# A helical minibinder against a Leminorella DUF3828 protein

The starting design is a 79-residue minibinder that lays its first helix across a DUF3828 domain-containing protein from Leminorella, with support from its second helix. All structures and binding outcomes here are computed predictions, not measurements.

Target sequence: MFKPENRSTLDGLLAPSLIEQQQKSLDKPHQSTDIDYFLKVGYWDDSWNRVDVKSETIDGDSALLTVEIGFQGVSTPIETLAVTLRQQEQRWKISDVALIGAKDPCSTENDTRPEKTVKQSPQEAAEAFYRWYMSMELAEKEAEGGEDILNYVTANFWDQLYRIQYLGDDEGNYFTKSQDVLDDWQHVKSAPINQTPEKAQVDITLGGVEYPAKRLKVTLVPYKEMWKVCKIESKETN

Starting design: GITKDEKVKLDYHYHLLIKMKRELPDTPESRAIIAAFGARYEEYLALLDGTDDPGERARIVAAVLADIEEQQQRLIAAQ

The predicted pose of the binder on its target:
Amino acid sequence: MFKPENRSTLDGLLAPSLIEQQQKSLDKPHQSTDIDYFLKVGYWDDSWNRVDVKSETIDGDSALLTVEIGFQGVSTPIETLAVTLRQQEQRWKISDVALIGAKDPCSTENDTRPEKTVKQSPQEAAEAFYRWYMSMELAEKEAEGGEDILNYVTANFWDQLYRIQYLGDDEGNYFTKSQDVLDDWQHVKSAPINQTPEKAQVDITLGGVEYPAKRLKVTLVPYKEMWKVCKIESKETN
Amino acid sequence: GITKDEKVKLDYHYHLLIKMKRELPDTPESRAIIAAFGARYEEYLALLDGTDDPGERARIVAAVLADIEEQQQRLIAAQ
């Protein structure tokens, strides 16, 4: 019957468990292909030391917690998790950890009109993005870190970019689907695949001059008179 | 030169700074804060790329993170 003791037990079990998982992650080398189940990221940083339980719901032998993970002194969380606990033999144990709050990358609900508007077809927009992206990568400049990438991609995609980059099963860079960066990839070609009023897909070919080309399928959605990138997939070859 | 783990760490914190700016009112002051940091970030990356000593790279990484935290505080204070 008494609920406060159950809550205190939950807080104790959750906090030490997450701290222990955090310490275990610090003891391991980088794990770009290993995903930490409790943190839902492919990499861990020792400065991630804020764990806050923001809400809880207890229903009999089940509890659901909303947990934020972030930096001490910074209110913006790195991750927000749904943690499910089950009571077994009068002890609470973590039974599931899931990410919450992921927005649809292909929704433009959070996009804003840029200072300069360029009317483009989906093919032109996808090609312009890859010419810009490859110019930055080959110049060893930061394409993903500043605001310029928001001229090309949806805000919802951008907001999730580092999660997409580091939680995915992709080998290497999300935008090129490769661990390499080749000068040959400055040569960008495009072809339409499909277009409806609400969505377009464009075939992007990188390189193919000195080395075998890299083939990508780019999904775009309309925003005002523009088209914004919201998903990139490798085109498989047999 | 800068390692992949160092680059990922810095890029992620920079992303969080931009996210904070976007969640706050858009003002000329907030734009100026972010523009000035963006220029410094490119300089930091160039410096790290030219630095081979792991201890010196760690010191520079810490300085970049401290700069980011300072800009976050400036964004908040500008409200």

On binder helix 1, H15, I18, K19 and R22 gather around target W158, Y12 rests against target I78 and Y162, and Y14 covers target G145 and G146. Binder lysines K7, K9, K19 and K21 form salt bridges with target E142, D45, D159 and E147, respectively. From helix 2, Y41 and E42 reach the target loop at E142.

Each design modifies the parent sequence, meaning the best one so far.

## The W158 helix and the E142 loop

The first design carries H15Y+K19R+E43R and is predicted to bind more weakly than the parent sequence. In the parent, binder H15 and K19 lie against target W158 and D159, with H15 hydrogen bonding to the D159 backbone, while binder E43 on helix 2 has no stable partner. Larger side chains may crowd this patch, but the new complex is too uncertain to show it.

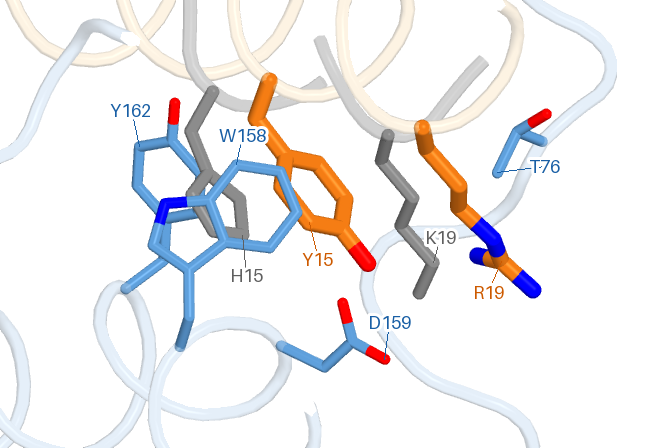
H15Y+K19R beside target T76, W158, D159 and Y162, with old side chains in gray, new ones in orange and target residues in blue. Dashes in these pictures mark polar contacts in a single prediction; only those that persist from model to model count as bonds in the text.

If you make E42R+Q72L, predicted binding goes down. Binder E42 hydrogen bonds to the backbone of target E142, whereas arginine only grazes that residue. On helix 3, L72 settles against target F71, where glutamine merely brushed target V74. The binder also shifts and loses the salt bridge from K19 to target D159, so the new nonpolar contact may not repay the lost polar ones.

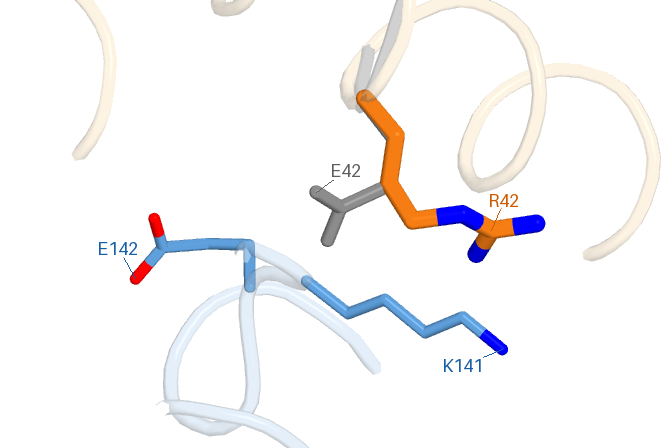
E42R near target K141 and E142, with the old binder superimposed on the new pose.

As a result of K7L+H15L+I18V, computed affinity decreases sharply. These helix 1 changes remove the charge that pairs with target E142, replace the histidine bonded to target D159, and shorten the side chain lying on target E147 and W158. Any of them could matter, and no reliable placement emerges to tell them apart.

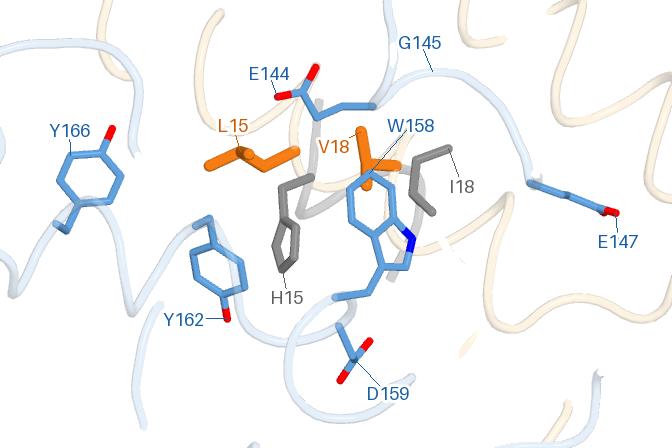
H15L+I18V among target E144, G145, E147, W158, D159, Y162 and Y166.

If K19L+L45I is introduced, binding is expected to weaken. Leucine cannot replace the salt bridge from binder K19 to target D159, which is a plausible cost. Binder L45, on helix 2, only skims target E142 in the parent. The new contacts cannot be modelled with confidence, and the starting design remains the parent sequence.

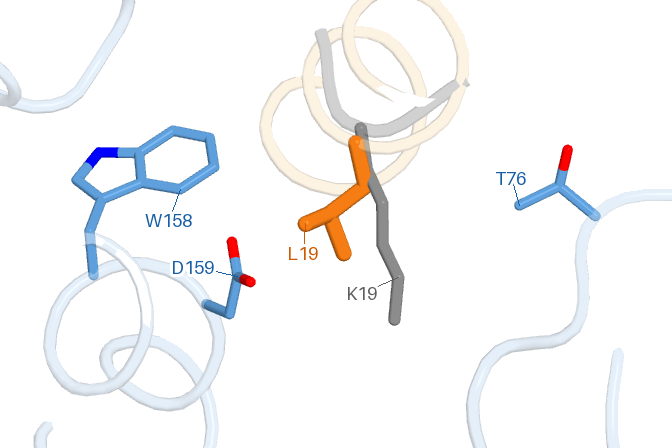
K19L beside target T76, W158 and D159.

## The E140 loop and the surfaces near W158 and D45

In this binder, D49R greatly boosts predicted binding. Aspartate at this helix 2 position has no lasting contact, while arginine forms a salt bridge with target E140 and hydrogen bonds to its backbone. A long, positive side chain probably suits this acidic loop better than a short, negative one. The gain comes even though binder K9 loses its salt bridge to target D45, and D49R is carried forward.

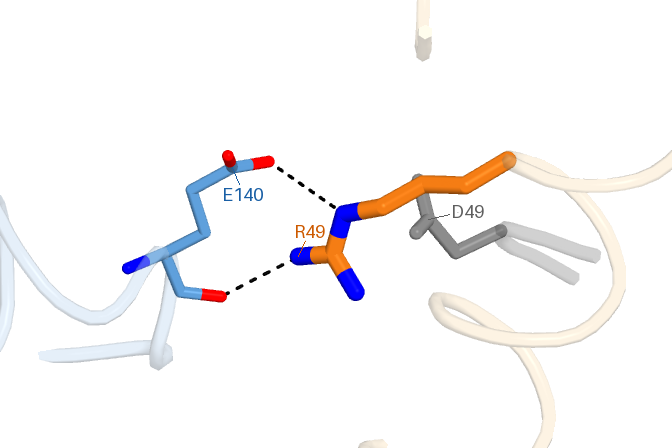
D49R beside target E140.

The model suggests that H15F+L45V+Q72M leaves affinity far lower than before. Binder F15 touches target D159 as well as the W158 that histidine contacts, and V45 and M72 turn glancing contacts with target E142 and F71 into closer packing. However, binder E42 loses its hydrogen bond to the target E142 backbone. That loss, or the removal of histidine's polar ring, may outweigh the added packing.

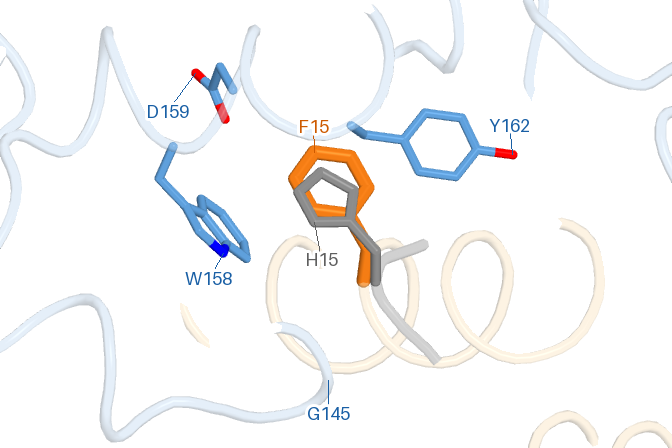
H15F among target G145, W158, D159 and Y162.

With H13K+R49E, the binder is predicted to bind more weakly than the parent sequence. Position 13 on helix 1 trades packing against target Y43 for a salt bridge with target D45, while E49 gives up arginine's bonds to target E140. The charge reversal is the likelier cause, since aspartate also fares worse than arginine there, although this design does not isolate it.

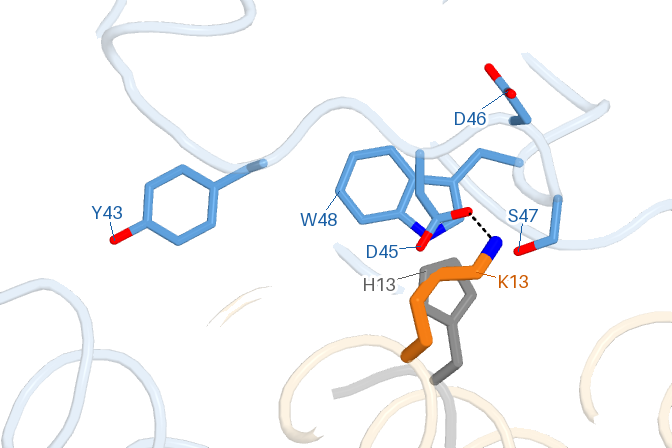
H13K near target Y43, D45, D46, S47 and W48.

## Packing and hydrogen bonds at E142 and W158

If you make V8I+E42Q+L45M, modelled binding goes up. Binder Q42 keeps the backbone hydrogen bond to target E142, and both Q42 and M45 now pack against that residue. On helix 1, I8 loses valine's contact with target Y166. The binder shifts, so that H15 hydrogen bonds to target W158 and K7 pairs with target E144, while R49 loses its salt bridge to target E140. Removing a negative charge beside an acidic loop plausibly helps, but the credit belongs to the set, and all three changes enter the parent sequence.

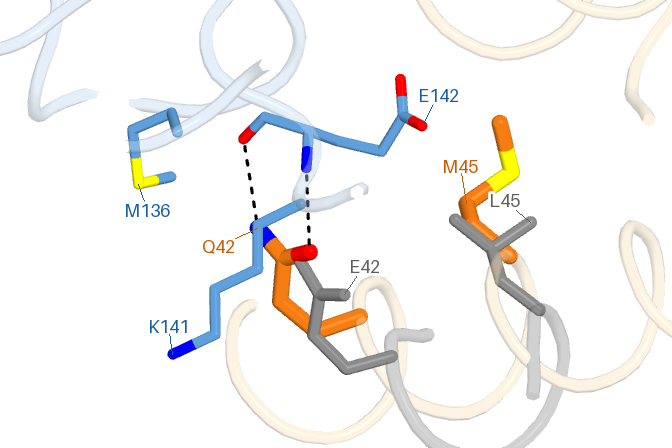
E42Q+L45M beside target M136, K141 and E142.

As a result of H15Y, predicted affinity decreases. In the parent, binder H15 hydrogen bonds to both target W158 and the backbone of target E144, linking helix and loop. Tyrosine stays against W158 but bonds to target D159 instead, and binder K19 loses its packing on both residues. The smaller histidine ring seems to fit this junction better.

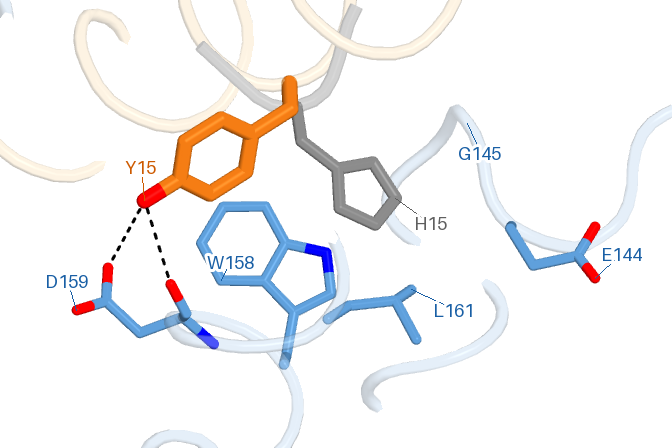
H15Y among target E144, G145, W158, D159 and L161.

If M45R is introduced, binding is expected to weaken markedly. Arginine replaces methionine's packing on target E142 with a salt bridge, but binder R49 loses its own bridge to E142, and binder H15 loses its hydrogen bonds to target W158. The two arginines, a helical turn apart, may compete for one carboxylate. An acidic surface does not reward positive charge everywhere.

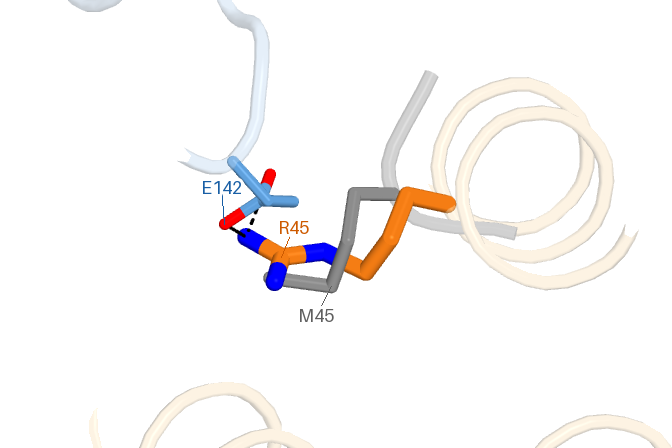
M45R beside target E142.

In this binder, H13Y+Q42E strongly reduces computed binding. Binder H13 rests on target F71 and Q42 holds target E142, yet neither replacement keeps a stable contact. The binder moves, and K7 loses its salt bridge to target E144. Repulsion between the restored glutamate and the acidic loop is a reasonable explanation, though the tyrosine may contribute.

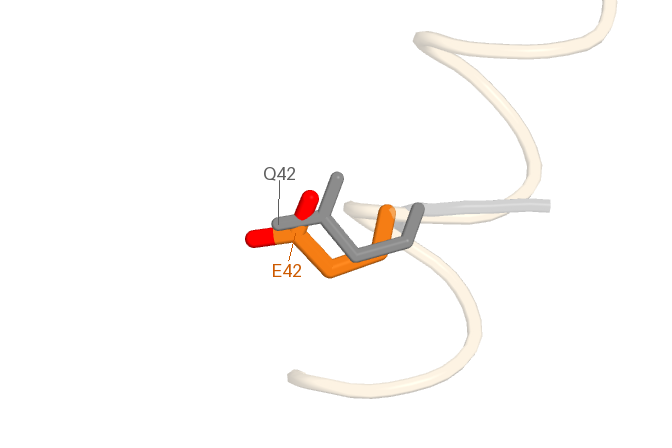
Q42E with the old binder superimposed on the new pose and no target residue near enough to draw.

## From L150 along the glycine-rich loop

The model suggests that R22F+I34V leaves affinity higher than before. Binder R22 packs against target L150 and hydrogen bonds to the backbone of target N110, while F22 keeps only the L150 contact. On helix 2, the shorter V34 draws back from target E147. An aromatic ring may be a better partner for leucine, but the contacts alone do not explain the gain. Both changes are carried forward.

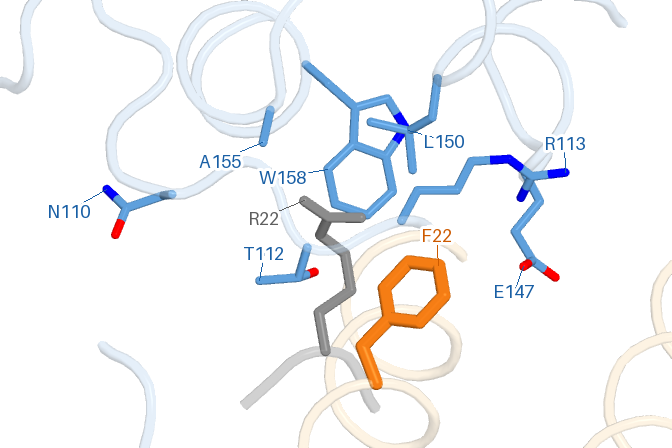
R22F near target N110, R113, E147, L150, A155 and W158.

With Y14V, the binder is predicted to bind more weakly than the parent sequence. Tyrosine spans target G145 and G146, whereas valine reaches only G145, and neighboring binder H15 loses its bond to the target E144 backbone. Glycines leave the backbone exposed, and a broad ring probably covers that surface better than a short, branched side chain.

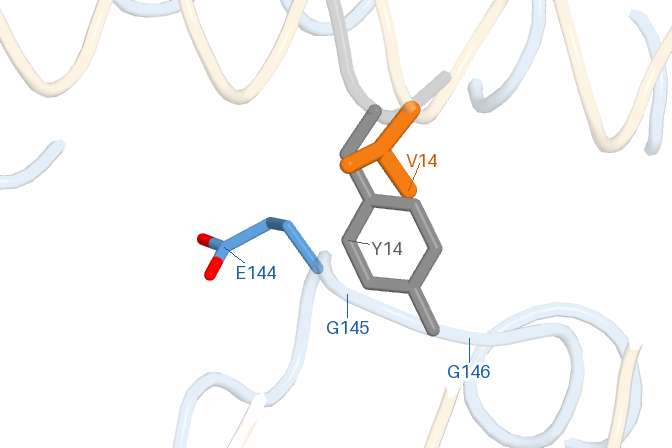
Y14V beside target E144, G145 and G146.

If you make Q42R, predicted binding drops steeply. Glutamine lies against target K141 and E142 and bonds to the E142 backbone, while arginine finds no steady partner. Binder K7 also loses its salt bridge with target E144. As the earlier design containing E42R suggests, this position appears to depend on size and hydrogen bond geometry more than on opposite charge.

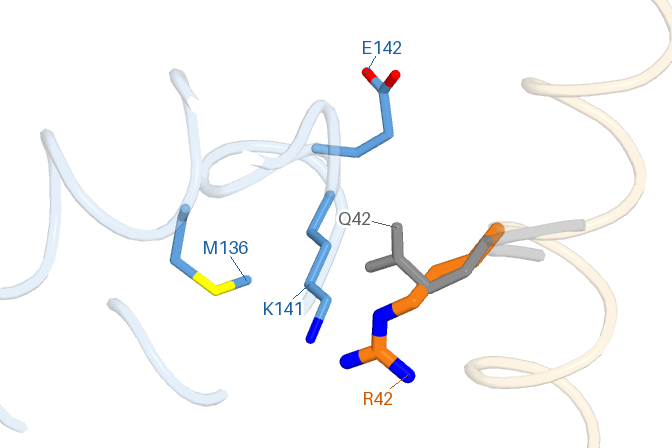
Q42R near target M136, K141 and E142.

As a result of I18L+Y41R, computed affinity decreases greatly. In the parent, binder I18 fits among target G146, E147 and W158, and binder Y41 leans on target E142. Altered branching or loss of the ring could spoil that packing, but the new complex is too poorly defined to say which.

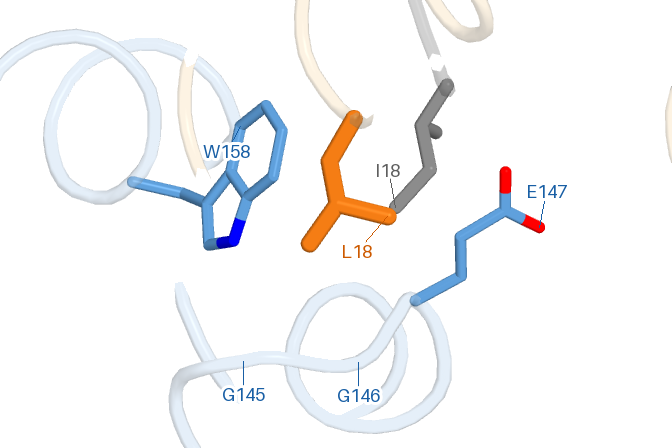
I18L among target G145, G146, E147 and W158.

## The whole interface

The best design overall carries V8I+R22F+I34V+E42Q+L45M+D49R. It is predicted to bind far better than the starting design, and its interface is modelled with confidence.

Final sequence: GITKDEKIKLDYHYHLLIKMKFELPDTPESRAIVAAFGARYQEYMALLRGTDDPGERARIVAAVLADIEEQQQRLIAAQ

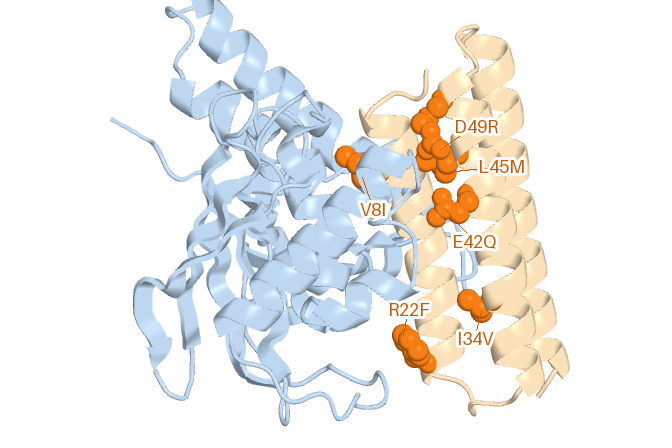
The final complex, with the target in pale blue, the binder in pale orange and side chains that differ from the start as orange spheres.

The predictions favor a binder that holds the target's acidic loop through its backbone as well as its charges. On helix 2, the clearest gain is arginine at 49, which ends up bonded to the target E140 backbone and paired with target E142. Position 42 does best with neutral glutamine bonded to the E142 backbone, while binder Y41 and M45 pack against the same residue.

On helix 1, the predictions favor compact, polar histidine at 15, between target E144 and W158, and a broad ring at 14 over the target glycines. The best design also places I18 on target W158, F22 on target L150, and I8 and Y12 on target Y162, with lysines at 7, 19 and 21 facing target carboxylates, though none of these is tested alone.

The changes to avoid, by these predictions, are arginine at binder position 42 or 45, an acid at 49 and probably at 42, tyrosine at 15, and valine at 14. Phenylalanine and leucine at 15 appear only in combinations that fare far worse. Added charge or packing is best judged by whether the existing hydrogen bonds survive it.